Side-chain swaps in a minibinder for a nuclear transport factor 2 family protein

A histidine on one of the target's helices is the landmark of this site, met in the starting design by both a phenylalanine and a lysine. The target is a nuclear transport factor 2 family protein from Mucilaginibacter, possibly one domain of it, and the design is an 88-residue minibinder. All structures and changes in binding described here are computed predictions, not measurements.

Target sequence: MKNAQTIEESVAFYVKAWNEKEPEAIKAALNQCLTPDITYIDVMTPLVNGIEEFTNLILHSHSISPGRTFHLPKPLEAHNNTALYTWILRRPGKPDHYAMDFVEYNDEHKITRIVGFINPSALA

Starting binder sequence: MDESEALRLIKELGLQEYAMGFQFSVKQVAKKNSKRNIAALLKSLEALERAVKQYAKEHSGTVDKKKIRQLLRAIRRGKREVRRALAQ

This is the structural model for those sequences.
């Protein structure tokens, strides 16, 4: 089967969404990789549900940290409709912050749930 | 709930990224004052309190202790208010 989107490609769209600044571009990238009923949590963010709330979260993140970007430094690991990857937050004038996401995805490789593992004290 | 003092202290301490979930949750409650959004706000205040305590411990030689105490008091006051609202 050629042309099926892989989980690697879905995560790439997800990272692209976090790096986009315009609402339309964010939403377009999220729709390429997330299901409409997506849920997201991390230690600082108790629940985000759906594409619209997710778009608003990303916009809010830009307002808090202008100029910040996210990157994956190495390939994700995946099995049994789960994936795990490290990400880097880069901020002007601050050291890089490393954290991890755990994701679940469906058989079409669209992400259905994201759990971030962030050490808040490292963000200072 | 009055988030303005907490937000001011967060900015003065340079802890805005710790507060991202809290600030987002405040905006969500303002858009829709639902039990779901109020519960998320409570969880975000609990997370913020833990993060501020850990930050203060790890930076004990340099942190403005008076502002940390003021921030923690504002967070705890906010948690009581949100718990009361959630119980209704």
């Amino acid at each position: 089967m050629k042309n099926a989107q892989t989980i690697e490609e879905s995560v790439a769209f997800y990272v692209k969404a976090w790096n986009e600044k315009e609402p339309e571009a964010i939403k377009a990238a999220l729709n390429q990789c997330l299901t409409p009923d997506i849920t997201y949590i991390d230690v600082m963010t108790p629940l985000v549900n759906g594409i619209e709330e997710f778009t608003n979260l990303i916009l809010h993140s830009h307002s808090i940290s202008p100029g910040r970007t996210f990157h994956l430094p190495k390939p994700l690991e995946a099995h049994n409709n789960t994936a795990l990857y490290t990400w880097i937050l880069r901020r002007p004038g601050k050291p890089d912050h490393y954290a991890m996401d755990f994701v679940e995805y469906n058989d079409e490789h669209k992400i259905t749930r994201i759990v971030g593992f962030i050490n808040p004290s490292a963000l200072a | 709930m009055d988030e303005s003092e907490a937000l001011r202290l967060i900015k003065e301490l340079g802890l805005q990224e710790y507060a991202m979930g809290f600030q987002f949750s405040v905006k969500q409650v303002a858009k829709k004052n639902s039990k779901r959004n109020i519960a998320a706000l409570l969880k975000s205040l609990e997370a913020l309190e833990r993060a501020v305590k850990q930050y203060a411990k790890e930076h004990s030689g340099t942190v403005d202790k008076k502002k940390i105490r003021q921030l923690l008091r504002a967070i705890r006051r906010g948690k009581r208010e949100v718990r009361r609202a959630l119980a209704q």

The landmark is the target's His60. The binder's second helix lies against it, while the third runs from the target's loop around Pro46 to its C-terminal stretch around Pro120. Each variant is built on, and compared with, the best design so far, called the reference.

Variant 1. The binder gets methionine in place of Gln28, on its second helix, and leucine in place of Ala47, on its third. The glutamine only grazes target Glu53, and the alanine target Val43 and Met44. The pair is predicted to be beneficial and enters the reference. Met28 rests against Glu53, and Leu47 covers the target loop from Val43 to Pro46. Both probably bury more nonpolar surface, though their contributions cannot be separated.

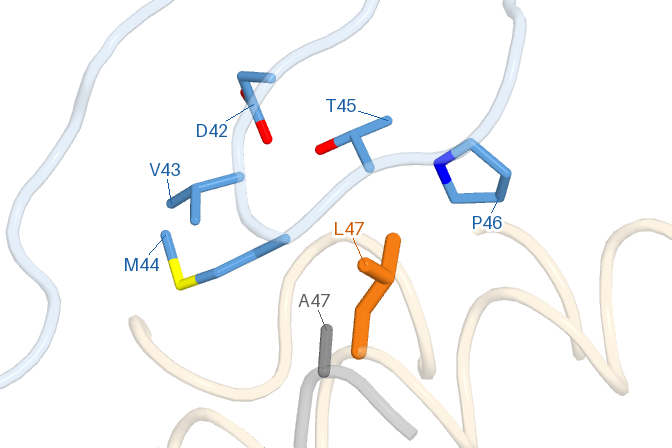
Leucine in place of Ala47 beside target residues Val43 to Pro46, with the old side chain gray, the new one orange and the target's residues blue. Throughout, dashed lines are the polar contacts of just the one model drawn; the description keeps to bonds found in a majority of the models.

Variant 2. Tryptophan goes in place of Tyr18, which starts the second helix, lies against target Pro120, Leu123 and Ala124, and hydrogen-bonds to the backbone of Pro120 and Ser121. The swap is predicted to be neutral, so tyrosine stays. Tryptophan keeps only the Pro120 contact, which suggests that the tyrosine's hydrogen bonds are dispensable.

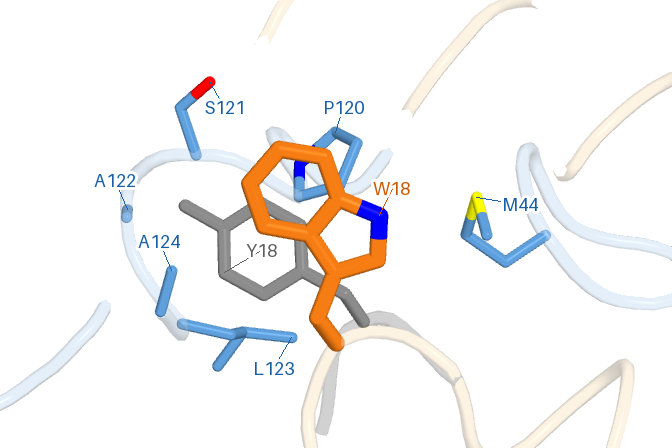
Tryptophan in place of Tyr18, with target Met44 and Pro120 to Ala124.

Variant 3. Further along that helix comes tryptophan in place of Met20, which touches target Ser61 and makes a backbone hydrogen bond to His60. This variant is predicted to bind better and becomes the reference. Trp20 keeps the bond and spreads across the target's Thr45, Leu57, His60 and Ser61. The broad ring probably fills space between helix and loop that methionine leaves open.

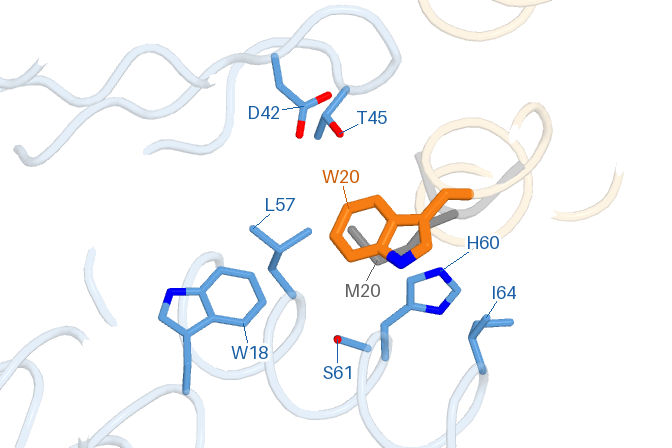
Tryptophan in place of Met20, among target Trp18, Thr45, Leu57, His60, Ser61 and Ile64.

Variant 4. This variant has glutamate in place of Gly21, which sits just within reach of target Met44 and Thr45, and isoleucine in place of Lys43, which leans on target Pro46. It comes out far behind in the prediction and is dropped. The complex cannot be modelled reliably. Glutamate may push a charge into a tight space, but the isoleucine could also be responsible.

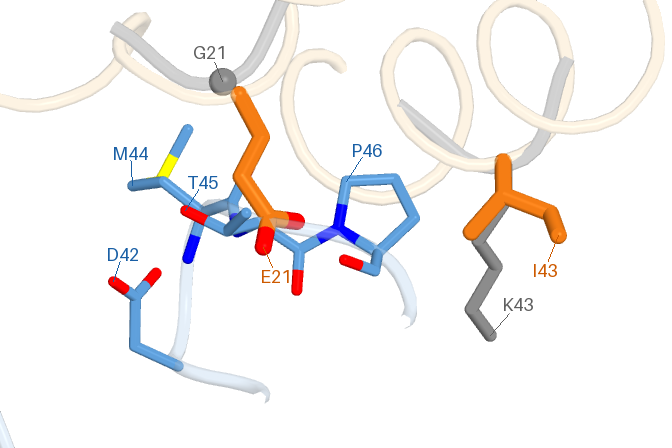
Glutamate in place of Gly21 and isoleucine in place of Lys43, laid onto the reference's pose near target Asp42, Met44, Thr45 and Pro46.

Variant 5. Late in the third helix, aspartate goes in place of Glu58, which in this reference only brushes target Ser121. Predicted binding is essentially unchanged, and glutamate stays. The shorter acid finds no lasting partner, but there was apparently little to lose at this edge.

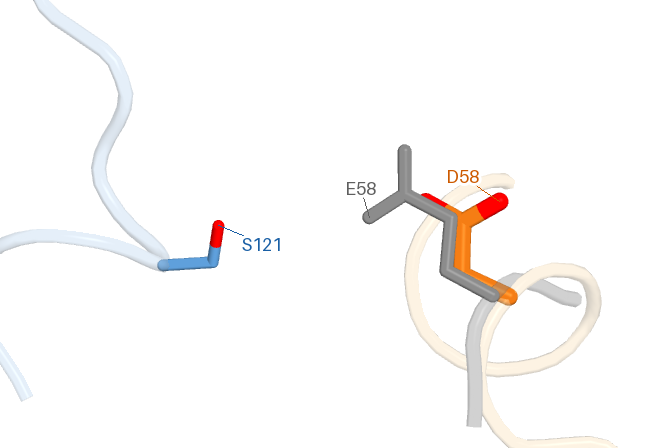
Aspartate in place of Glu58, near target Ser121.

Variant 6. Here the binder has methionine in place of Phe24 and glycine in place of Ala40. The phenylalanine lies on target Asn56, Leu57 and His60, with a backbone hydrogen bond to His60, and the alanine meets target Pro46. The combination is predicted to be strongly deleterious and is discarded. Met24 touches the target's Val48 and Leu57 but gives up His60, and Gly40 hardly reaches Pro46. Both the missing ring and a helix loosened by glycine are plausible costs.

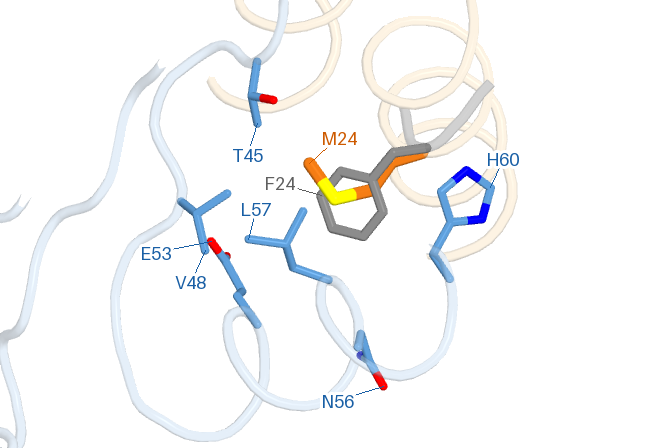
Methionine in place of Phe24, with target Val48, Asn56, Leu57 and His60.

Variant 7. The third helix takes lysine in place of Ser44, which sits against target Pro46, and arginine in place of Glu58, which skims target Ser121. The variant is predicted to bind much worse and is set aside. No dependable arrangement of the complex emerges. Lysine may be too long for the gap beside the proline, although the charge reversal at binder position 58 may also matter.

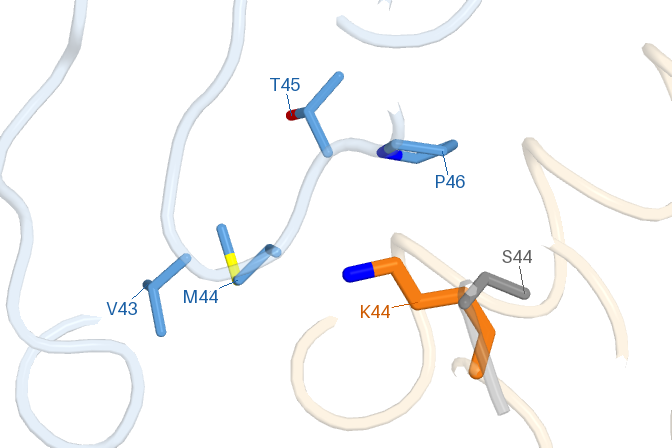
Lysine in place of Ser44, beside target Val43 to Pro46.

Variant 8. The swaps are proline in place of Tyr18 and alanine in place of Leu47. The tyrosine now contacts target Pro120 and Ser121, hydrogen-bonding to the latter's backbone, and the leucine covers target Met44, Thr45 and Pro46. The variant comes out behind in the prediction, and neither swap is kept. Pro18 reaches the target's Pro120, Leu123 and Ala124, but Ala47 retains only Met44. Uncovering the loop is a likely cost, consistent with variant 1, though proline's part is unknown.

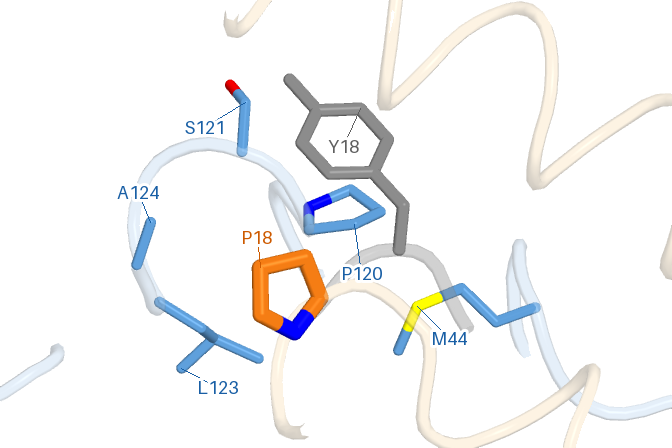
Proline in place of Tyr18, with target Pro120, Ser121, Leu123 and Ala124.

Variant 9. Tryptophan in place of Tyr18 returns, now with tyrosine in place of Gly21. The old residues meet target Pro120 and Ser121 and, faintly, target Met44 and Thr45, respectively. Predicted binding is far worse, so the reference stands. The model yields no trustworthy complex. Since the tryptophan alone was neutral in an earlier background, suspicion falls on Tyr21, whose ring probably has no room.

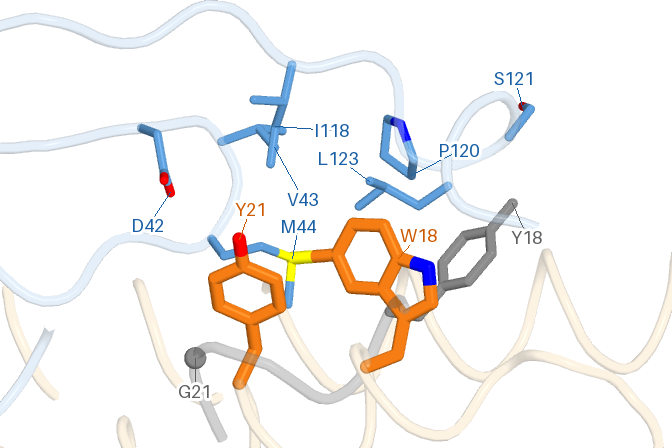
Tryptophan in place of Tyr18 and tyrosine in place of Gly21, with target Asp42 to Met44, Pro120 and Ser121.

Variant 10. Neighbors on the third helix change together: phenylalanine in place of Leu47, which lies along target Met44 to Pro46, and serine in place of Leu48, which just reaches Met44. The pair is predicted to be deleterious and is not retained. Phe47 turns toward the target's Val43, Met44 and Pro120, leaving Thr45 and Pro46, while Ser48 makes no stable contact. The ring may fit the loop less well, or serine may weaken the binder's own hydrophobic packing.

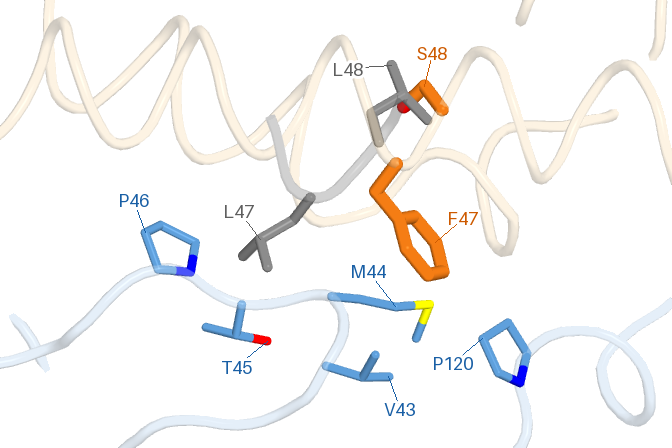
Phenylalanine in place of Leu47 and serine in place of Leu48, with target Val43 to Pro46 and Pro120.

Variant 11. The second helix receives isoleucine in place of Gly21 and valine in place of Phe22. Both old residues lightly touch target Met44, and the glycine also Thr45. This variant falls far behind in the prediction and is dropped. Its placement on the target is uncertain. Charged, aromatic and aliphatic replacements for Gly21 have now fared alike, pointing to a lack of space, although each came with another swap.

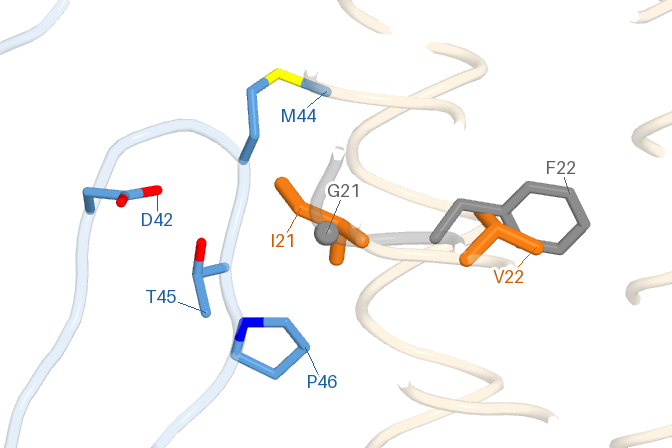
Isoleucine in place of Gly21 and valine in place of Phe22, laid onto the reference's pose near target Met44 and Thr45.

Variant 12. The binder takes methionine in place of Tyr18, the partner of target Pro120 and Ser121, and glycine in place of Ala51, which rests on target Met44 from the third helix. It is predicted to bind much better, and both swaps join the reference. Met18 touches only Pro120, and Gly51 scarcely meets Met44 and Pro120. Elsewhere, binder Leu15 gains target Ala124, and binder Glu17 gains target Ile64 and a hydrogen bond to Ser65, while some other contacts lapse. Smaller side chains may let the binder settle differently, but the contacts do not explain so large a gain or say which swap supplies it.

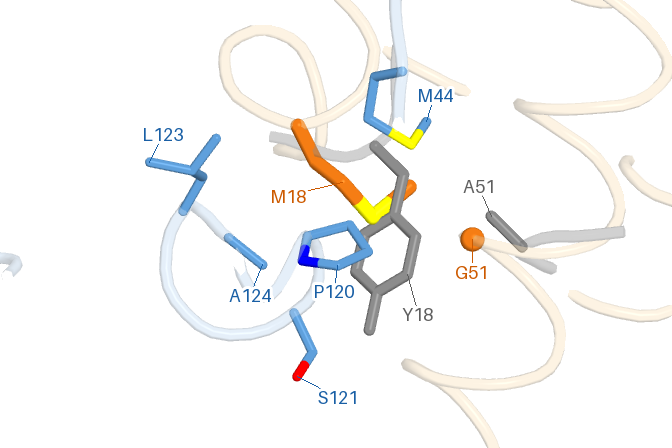
Methionine in place of Tyr18 and glycine in place of Ala51, with target Met44, Pro120 and Ser121.

Variant 13. Glycine goes in place of Glu17, and arginine in place of Lys27. From its loop, the glutamate forms salt bridges with target Arg91 and Lys94, touches Ile64 and hydrogen-bonds to Ser65. The lysine lies against target His60 and hydrogen-bonds to it. The prediction is strongly deleterious, and both old residues stay. No convincing complex forms in the model. Removing the acid that pairs with these basic residues is the likelier cause, but arginine is not tested alone.

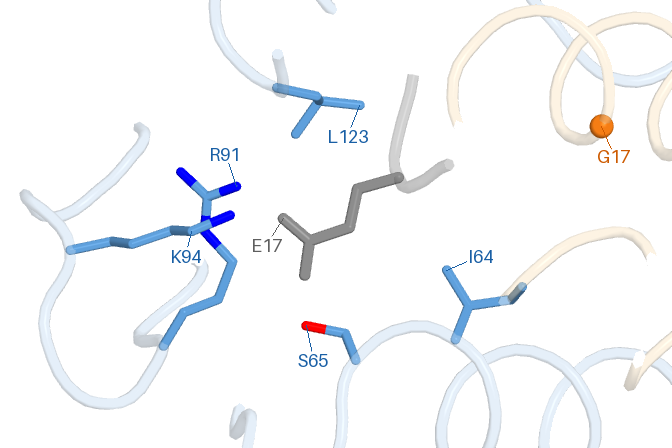
Glycine in place of Glu17, laid onto the reference's pose near target Ile64, Ser65, Arg91 and Lys94.

Variant 14. The only swap is isoleucine in place of Met18, which rests on target Pro120. The variant is predicted to bind worse, so methionine remains. Ile18 keeps Pro120 and adds target Ala124, but binder Leu15 loses Ala124 and binder Glu17 loses target Ile64. Despite new contacts elsewhere, the stiffer, branched side chain may seat the neighboring binder loop less well.

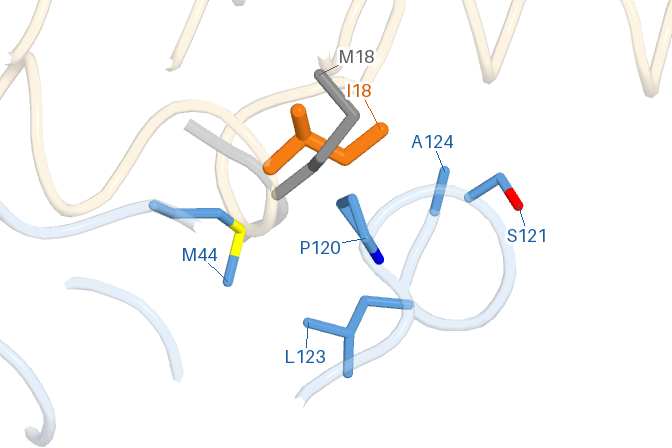
Isoleucine in place of Met18, with target Pro120 and Ala124.

Variant 15. This variant carries glutamine in place of Lys31 and lysine in place of Leu48. The old residues make only glancing contact, with target Asn56 and Met44 respectively. It comes out far behind in the prediction and is discarded. The binder has no well-defined position on the target. Such faint contacts cannot explain the loss, though a charge at binder position 48 might disturb the binder's own fold.

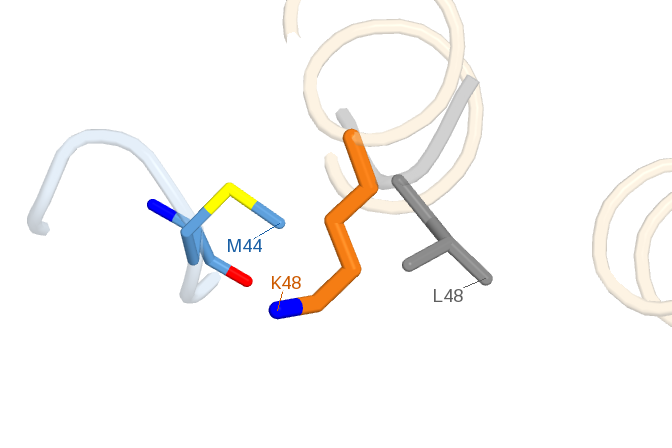
Lysine in place of Leu48, laid onto the reference's pose near target Met44.

Variant 16. The swaps are tyrosine in place of Phe24, the ring on target Asn56, Leu57 and His60, and lysine in place of Arg36. The arginine, on the third helix, forms a salt bridge with target Glu53 and a hydrogen bond to the backbone of target Leu47. The pair is predicted to be deleterious and is not kept. Tyr24 preserves the ring's contacts and adds a hydrogen bond to the Glu53 backbone, while Lys36 holds only the salt bridge. Burying a hydroxyl may cost more than its bond repays, or the arginine's lost bond may matter.

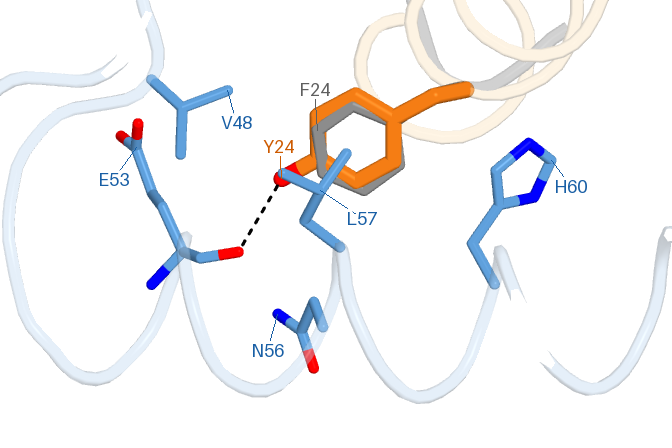
Tyrosine in place of Phe24, with target Glu53, Asn56, Leu57 and His60.

Variant 17. Histidine goes in place of Phe24, against the same target helix, and threonine in place of Glu58, which now hydrogen-bonds to target Ser121. Predicted binding is much worse, and the reference is unchanged. His24 still touches the target's Asn56, Leu57 and His60 but lacks the backbone hydrogen bond, and Thr58 hardly reaches Ser121. Since shortening Glu58 was neutral earlier, the smaller, more polar ring is the likelier cost, although the background has changed.

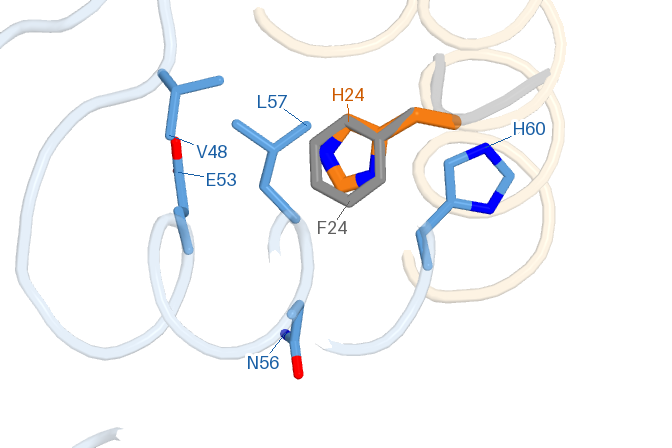
Histidine in place of Phe24, with target Asn56, Leu57 and His60.

Variant 18. Tyrosine in place of Trp20 is paired with lysine in place of Arg36. The tryptophan now nestles among target Trp18, Leu57, His60, Ser61 and Ile64, and the arginine holds target Glu53 and the backbone of target Leu47. The variant is predicted to be neutral and is not carried forward. Tyr20 keeps His60 and Ile64 and forms hydrogen bonds with the target's Asp42 and Thr45, perhaps offsetting the lost packing. Lys36 again keeps just the salt bridge. Its apparent tolerance here hints that Tyr24 caused the loss in variant 16.

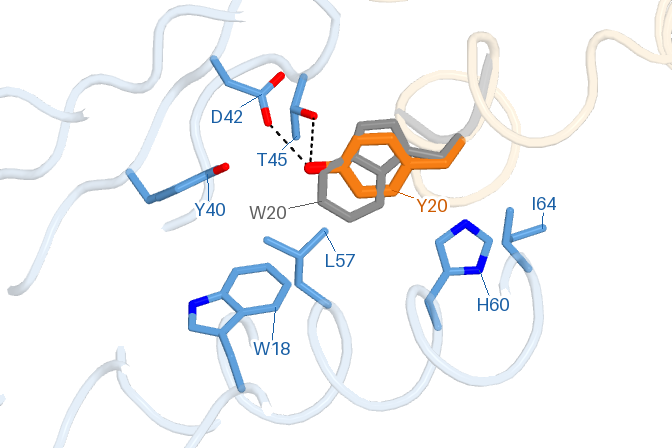
Tyrosine in place of Trp20, with target Trp18, Asp42, Thr45, His60 and Ile64.

The best design overall is variant 12, which differs from the start at Met18, Trp20, Met28, Leu47 and Gly51. It is predicted to bind far better than the starting design, and its interface is modelled with confidence.

Final binder sequence: MDESEALRLIKELGLQEMAWGFQFSVKMVAKKNSKRNIAALLKSLELLERGVKQYAKEHSGTVDKKKIRQLLRAIRRGKREVRRALAQ

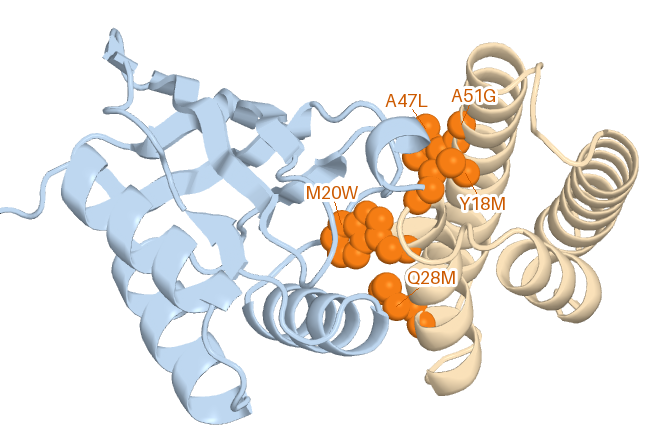
The final complex, with the target pale blue, the binder pale orange and the side chains that differ from the start shown as orange spheres.

Against the target helix bearing His60, the predictions favor two aromatic residues: tryptophan at binder position 20, where tyrosine may also serve, and phenylalanine at 24. Along the target loop from Met44 to Pro46, they favor leucine at binder position 47 and glycine at 21, with Ala40 and Ser44 left small. Near target Pro120, they favor methionine at binder position 18, together with glycine at 51. Around these sit the binder's polar contacts: Glu17 facing target Arg91 and Lys94, Lys27 on target His60, and a basic residue at 36 for target Glu53, which binder Met28 also touches.

The predictions argue against a large side chain at binder position 21, isoleucine at 18, polar replacements for Leu48, a long basic residue at 44, and the loss of Phe24 or Glu17. Apart from the isoleucine, these warnings rest on paired swaps, so they point to likely causes only.